Designing a minibinder against a phage head completion protein

The target was a phage head completion protein from Bacilli.

Target sequence: MRTWIVFFKYKPIEGPEPGEEEEEELFGCWAKVDQVWSKDVELAKSNGTLTDVTITIRDPQGDYYPSNKDHITISAPQYQNVTFNVKHIQPDMQNKDFIKVIAEVMS

Starting binder sequence: DESEAEILAKQSAGMIKFIFKIAKKIKNGKNPAKKLRSLIITLEDFIDILDDLDDDDELIKELKKIVKEIIKILKKLLKKLSQ

In silico complex, binder last:
């Protein structure tokens, strides 16, 4: 686990101007970020269609429950200025102290 | 490419921001023991990252020392809250 990630959501800013939003940070943790390394992944990067990553984190155990409505930023050079949408959350069957979060690049 | 030190600094900044948010929640929030445990685990993972660096930098060594001291204090506090 070598990458800092932040889960967040958008919330409206209170005030006279409607439609303004800010990021509300929900949870931060160290994570392992995996992507499919294949010739197809290289082609997807070239075409700007890279989509899915698997993010492994320690189970927050009630401090935070990731939701498919949540978004992620990943503090790594290759993901600078990239926002992810949470797609799916599942337990890590190999290690019960961890969960896996499947996320895709937000267009 | 960014250097390892620049990458570490960016990730550490994110962690530190989160630590301050947790600290406020411990003071004002529900279930302080759970929040404190999360903080300890976050710092322990940071130590593992620092241990994995192939770097004999004196600053990294001093940072590890400081973080280990903080973890020790937080674990002591956690024991008090668990009684």
């Amino acid at each position: 686990m070598r990458t800092w990630i932040v889960f967040f959501k958008y919330k409206p800013i209170e005030g006279p101007e409607p439609g303004e939003e800010e990021e509300e940070e929900l949870f931060g943790c160290w994570a392992k970020v995996d992507q499919v390394w294949s010739k197809d992944v290289e082609l997807a990067k070239s075409n700007g269609t890279l989509t899915d990553v698997t993010i492994t984190i320690r189970d927050p155990q009630g401090d935070y429950y990731p939701s498919n409505k949540d978004h992620i930023t990943i503090s790594a050079p290759q993901y600078q200025n990239v926002t992810f949408n949470v797609k799916h959350i599942q337990p890590d069957m190999q290690n019960k102290d961890f969960i896996k979060v499947i996320a895709e690049v937000m267009s | 490419d960014e250097s390892e030190a620049e990458i570490l600094a960016k990730q550490s900044a994110g962690m530190i921001k989160f630590i301050f948010k947790i600290a406020k929640k411990i003071k004002n929030g529900k279930n302080p023991a759970k929040k404190l445990r999360s903080l300890i685990i976050t710092l322990e993972d940071f130590i593992d990252i620092l241990d994995d660096l192939d770097d004999d930098d004196e600053l990294i060594k001093e940072l590890k020392k400081i973080v280990k001291e903080i973890i020790k204090i937080l674990k002591k506090l956690l024991k008090k809250l668990s009684q």

All structures and binding outcomes described here were computed, and none was measured.

1. The first candidate carried F18A and D45W and was predicted to bind far more weakly than the starting design. Binder F18, in helix 1, had lain against target W4, F27 and G28, while D45, in helix 2, had touched target W30 and formed a salt bridge with R58. The candidate could not be placed reliably on the target. Losing either the aromatic ring or the charge may have been responsible, and the starting sequence remained the working design.

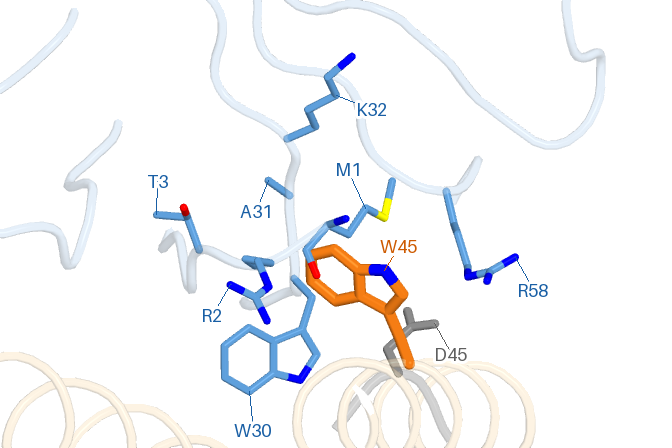
D45W is overlaid on the earlier pose near target R2, W30 and R58, with the old side chain gray, the new one orange and target residues blue. These views use one predicted model apiece and draw its polar contacts as dashes; only those that persist from model to model count as bonds in the text.

2. With T42N, in helix 2, predicted binding was improved. Like threonine, the asparagine rested against target W4 and shared a backbone hydrogen bond with W30, but it added a hydrogen bond to the backbone of target G28. Its longer reach toward that strand may have helped. This candidate became the working design.

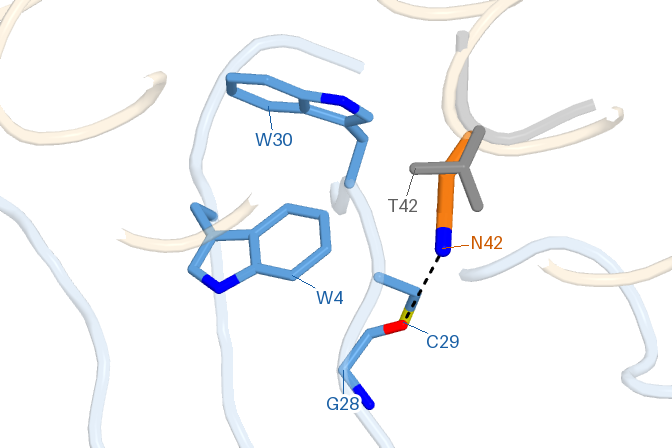
T42N is shown with target W4, G28 and W30.

3. K21L, S38K, F46W and I49V together left predicted binding essentially unchanged. The binder lost its salt bridge from position 21 to target E25, while K38 replaced a hydrogen bond to target D63 with a salt bridge. Binder W46 and V49 still met target W30, although the pose shifted. Gains and losses may have cancelled, and none of the mutations was kept.

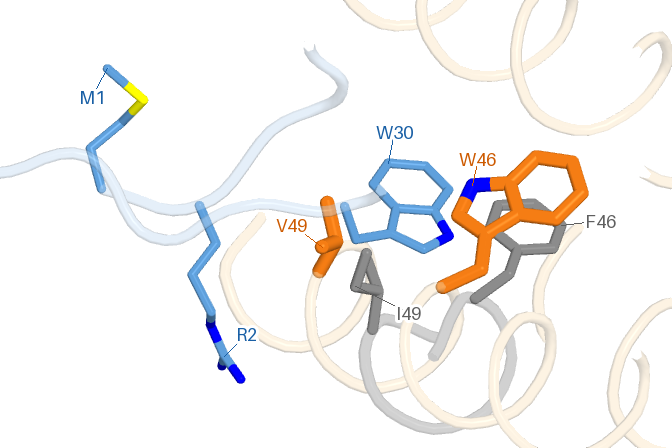
I49V and F46W appear beside target M1, R2 and W30.

4. The candidate with K35D and D45E, both in helix 2, was a much poorer predicted binder. Binder K35 had paired with target D63, so aspartate put two negative charges close together. E45 still bridged to target R58 and also reached R2. Repulsion at position 35 was the more obvious explanation, though the longer acid could not be cleared of blame. Both were discarded.

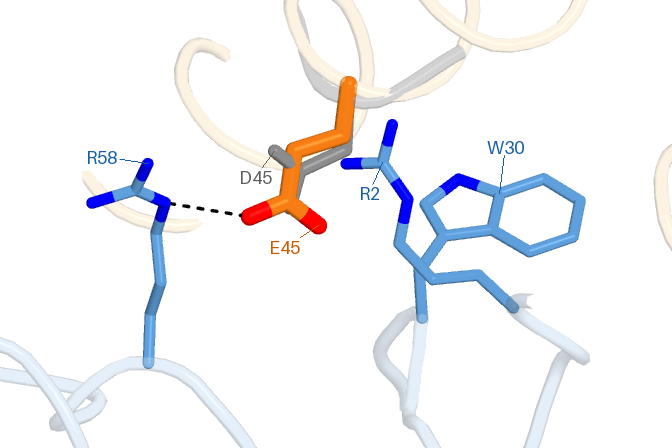
D45E is drawn with target R2, W30 and R58.

5. Predicted affinity increased with S12G and K34I. Position 12, in helix 1, only grazed target W30 before and after. In helix 2, lysine had touched the target loop at G62 and D63, whereas isoleucine touched only D63. Elsewhere, binder F18 gained contact with target E25, while Q11 lost its packing against W4 and D45 its packing against R58. These contacts did not readily explain the gain. Both mutations entered the working design.

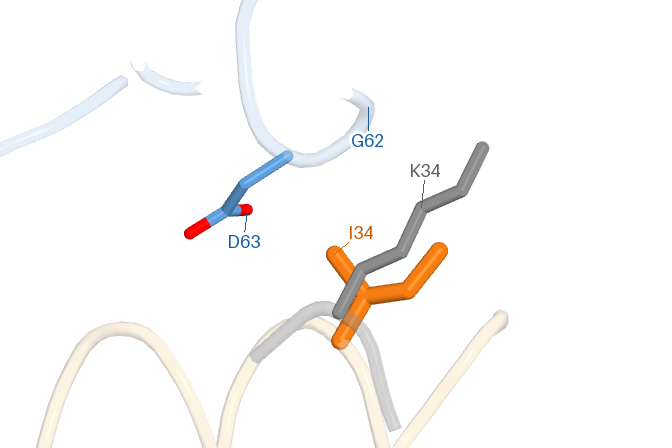
K34I is shown beside target G62 and D63.

6. G14K and D54K gave a candidate that was predicted to bind more tightly. Binder K14 only brushed target W4 and S75, and loop position 54 had no lasting target contact in either form. Binder E4 now reached target M1, and Q11 gained a hydrogen bond to T3. Replacing glycine may have steadied helix 1, or added positive charge may have suited the acidic target. Both were carried forward.

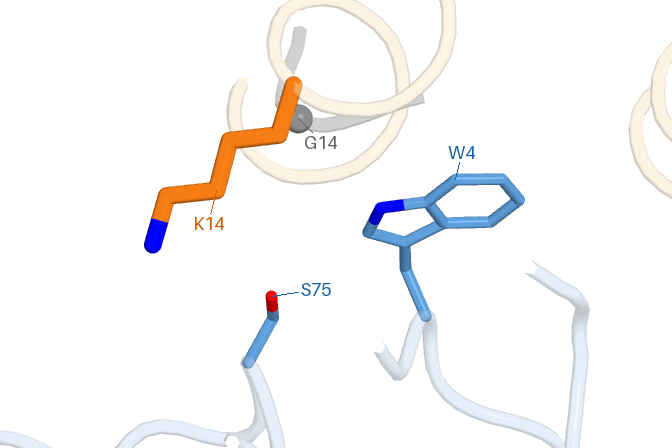
G14K appears with target W4 and S75.

7. When F18L, K21R, D45P and D48R were combined, predicted binding was greatly reduced. Binder F18 had spanned target W4, E25, F27 and G28, but leucine reached only E25. Proline, which tends to disrupt helices, lost the salt bridges from position 45 to target R2 and R58 and the contact with W30. Binder R21 still paired with target E25, R48 made no lasting contact, and the pose moved. The losses at positions 18 and 45 probably mattered most, and the set was rejected.

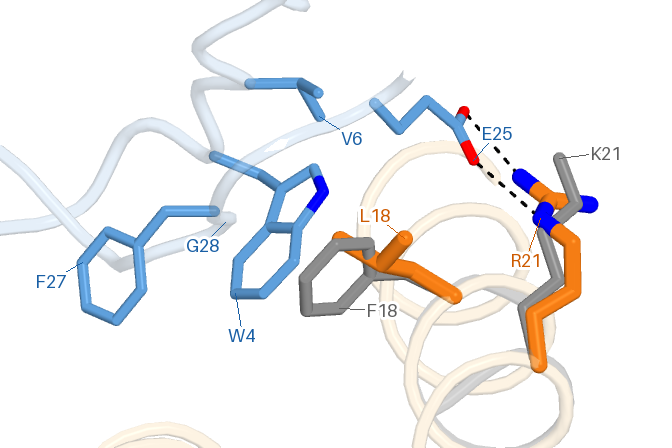
F18L and K21R are drawn with target W4, V6, E25, F27 and G28.

8. The candidate bearing A13V, K21R, F46Y and V67A was a better predicted binder. Binder R21 preserved the salt bridge to target E25, and Y46 preserved the aromatic contact with W30. Positions 13 and 67 had no persistent target contact. Binder F18 additionally reached target V6, suggesting a closer fit, but no single mutation could be credited. All four joined the working design.

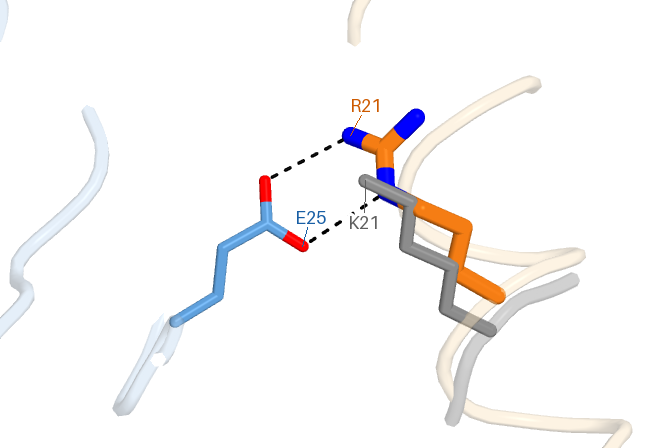
K21R is shown with target E25.

9. I7S and A67S made no appreciable difference to predicted affinity. In helix 1, serine all but lost the contact that isoleucine had made with target P77, while position 67, in helix 3, stayed clear of the target. The P77 contact therefore seemed dispensable. Neither mutation was adopted.

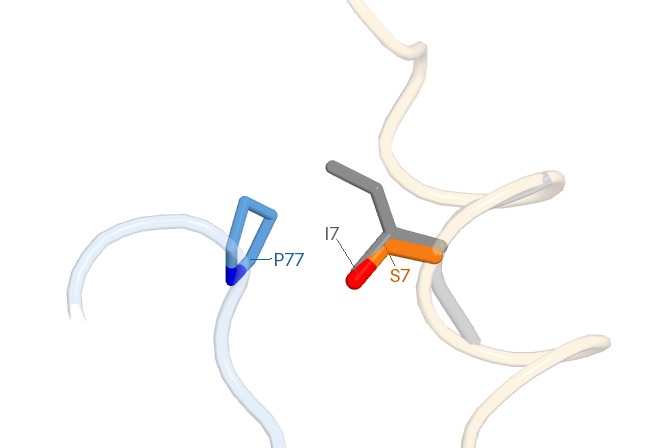
I7S appears beside target P77.

10. With I7L and Q11R, predicted binding was about the same. Leucine maintained the contact with target P77. Binder Q11 had hydrogen-bonded to target T3 and the W4 backbone; arginine bonded instead to the backbones of R2 and S75, still lying against T3 and W30. One set of polar contacts apparently substituted for another, and the working design stood.

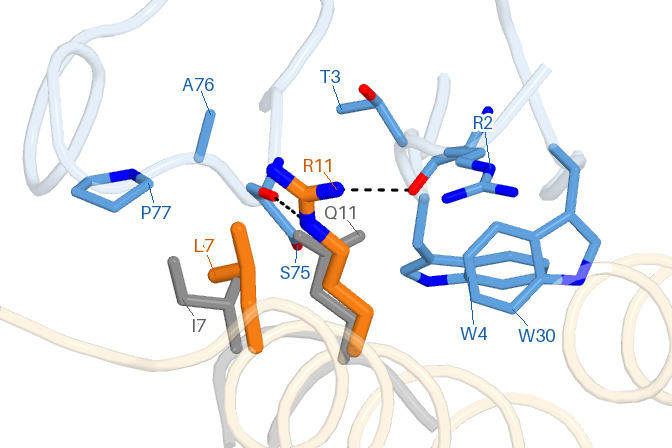
Q11R and I7L are drawn with target R2, T3, W4, W30, S75 and P77.

11. S38A alone left predicted binding unchanged. Alanine removed the hydrogen bond from this helix 2 position to target D63, so that bond appeared to contribute little. Serine was retained.

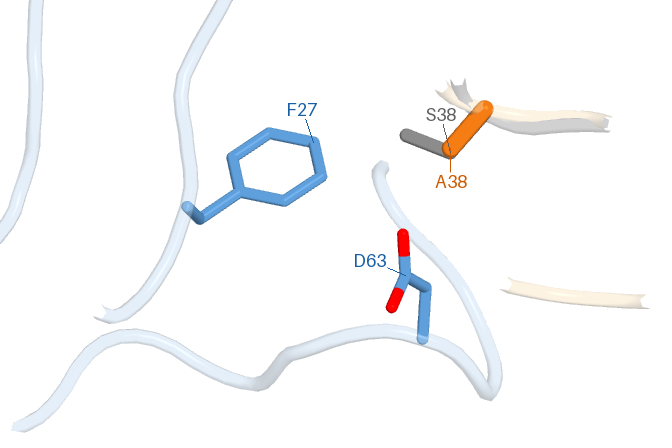
S38A is shown with target F27 and D63.

12. For Q11W with N42Y, predicted affinity decreased sharply. Binder Q11 and N42 had hydrogen-bonded to the target backbone at W4, G28 and W30. With two bulky aromatics in their place, no dependable pose emerged. Crowding or lost hydrogen bonds at either position could have accounted for this, and the pair was dropped.

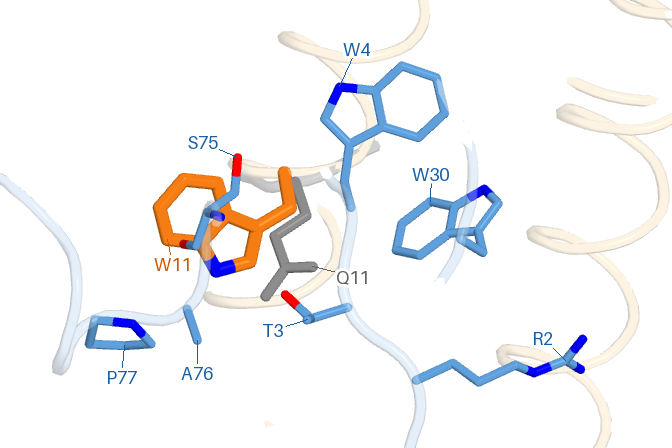
Q11W is overlaid on the earlier pose near target T3, W4, W30 and S75.

13. E2Q and Q11E yielded an equally good predicted binder. Binder position 2 lost only a glancing contact with target P77. E11 reproduced glutamine's hydrogen bonds to target T3 and W4 and its packing against T3, W30 and S75, suggesting that polar character mattered more here than charge. The working design did not change.

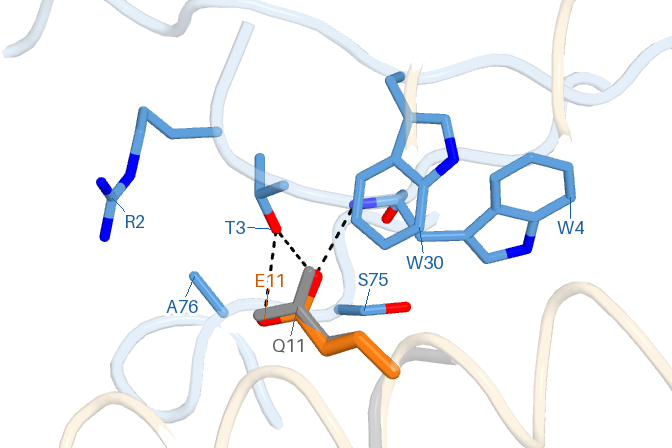
Q11E appears with target T3, W4, W30 and S75.

14. Predicted binding held steady with M15F and S38E. Phenylalanine lay against target W4 and W30 as methionine had, consistent with a site that accepted either large nonpolar side chain. Binder E38 touched target F27 but brought a like charge near D63, which lost its packing with binder I34 and K35. Neither mutation was taken up.

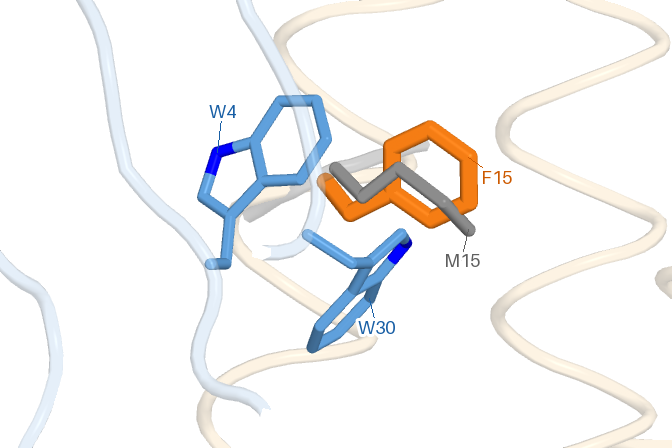
M15F is drawn with target W4 and W30.

15. The R21P candidate was predicted to bind about as tightly as the working design. Proline abolished the salt bridge from helix 1 to target E25, as leucine had in candidate 3, indicating that this charge pair added little. Arginine stayed.

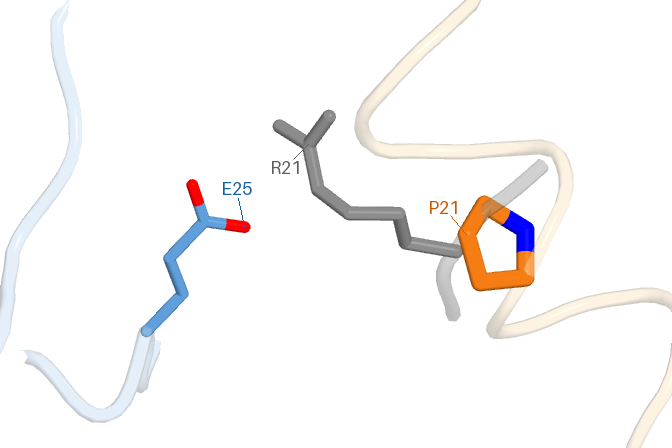
R21P is shown beside target E25.

16. N42D and A67S left predicted affinity level. Aspartate kept the contact with target W4 and the backbone hydrogen bond with W30 but lost the bond to G28, and binder S67 again had no lasting contact. The G28 bond was therefore unlikely to be the whole explanation for candidate 2; the unbranched shape shared by asparagine and aspartate may have counted. The mutations were set aside.

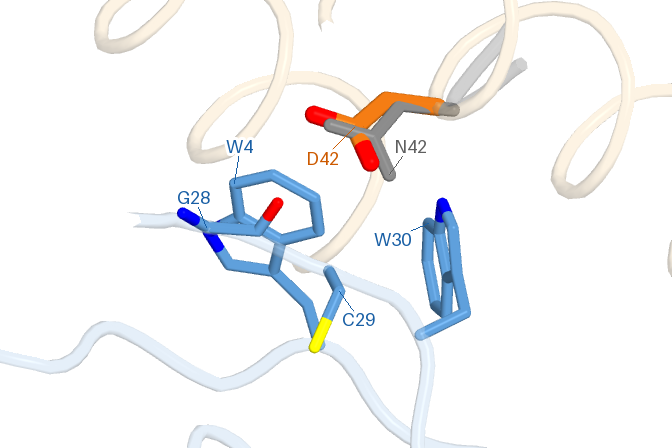
N42D appears with target W4, G28 and W30.

17. After S82T, predicted binding was unchanged. Neither residue engaged the target from this position at the end of helix 3, and the mutation was not kept.

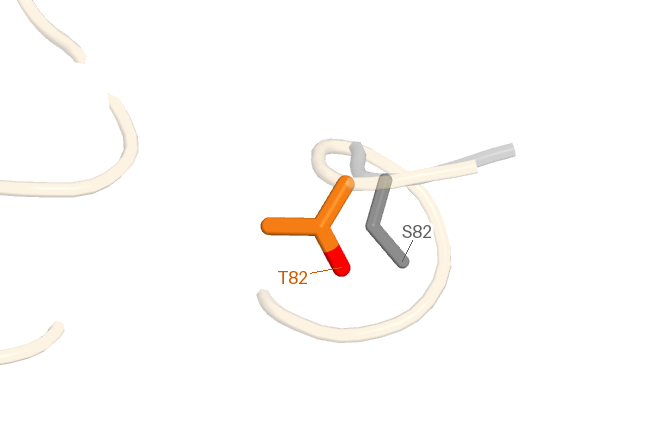
S82T is shown with no target residue near enough to be drawn.

18. With K35N and I49K, predicted binding was much weaker. Binder N35 held target D63 by a hydrogen bond instead of a salt bridge. K49 still touched target W30 and bonded to the M1 backbone, but lost isoleucine's packing against R2. Binder I7, I34 and S38 also lost their earlier contacts. Removing the charge pair, or placing a positive charge where a nonpolar group had met R2, may have been costly. Both mutations were rejected.

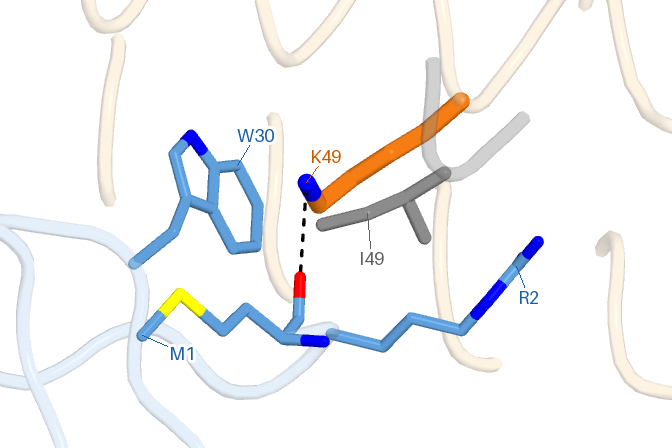
I49K is drawn with target M1, R2 and W30.

The best design overall was candidate 8, which combined S12G, A13V, G14K, K21R, K34I, T42N, F46Y, D54K and V67A. It was predicted to bind far more tightly than the starting design, and its interface was modelled with confidence.

Final binder sequence: DESEAEILAKQGVKMIKFIFRIAKKIKNGKNPAIKLRSLIINLEDYIDILDDLKDDDELIKELKKIAKEIIKILKKLLKKLSQ

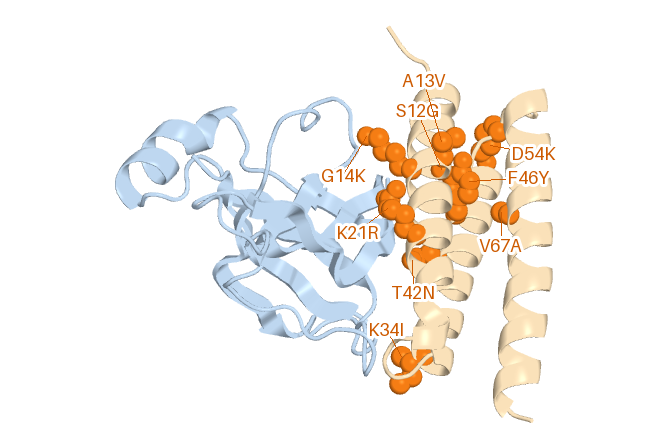
The whole final complex is shown with the target pale blue, the binder pale orange and the side chains that differ from the start as orange spheres.

The predictions favored a binder that covered target W4 and W30 with nonpolar side chains: phenylalanine at binder position 18, methionine or phenylalanine at 15, an aromatic residue at 46, and isoleucine or valine at 49. They also favored polar residues facing the target backbone, with asparagine or aspartate at 42 and glutamine, glutamate or arginine at 11. Charge appeared most useful where binder D45 met target R2 and R58 and binder K35 met target D63, whereas positions 7, 21 and 38 tolerated varied replacements. The predictions argued against shrinking binder F18, replacing D45, removing the positive charge at 35, putting lysine at 49, or placing bulky aromatics at 11 and 42. Each of those changes was tested only alongside others, so its individual cost remained uncertain.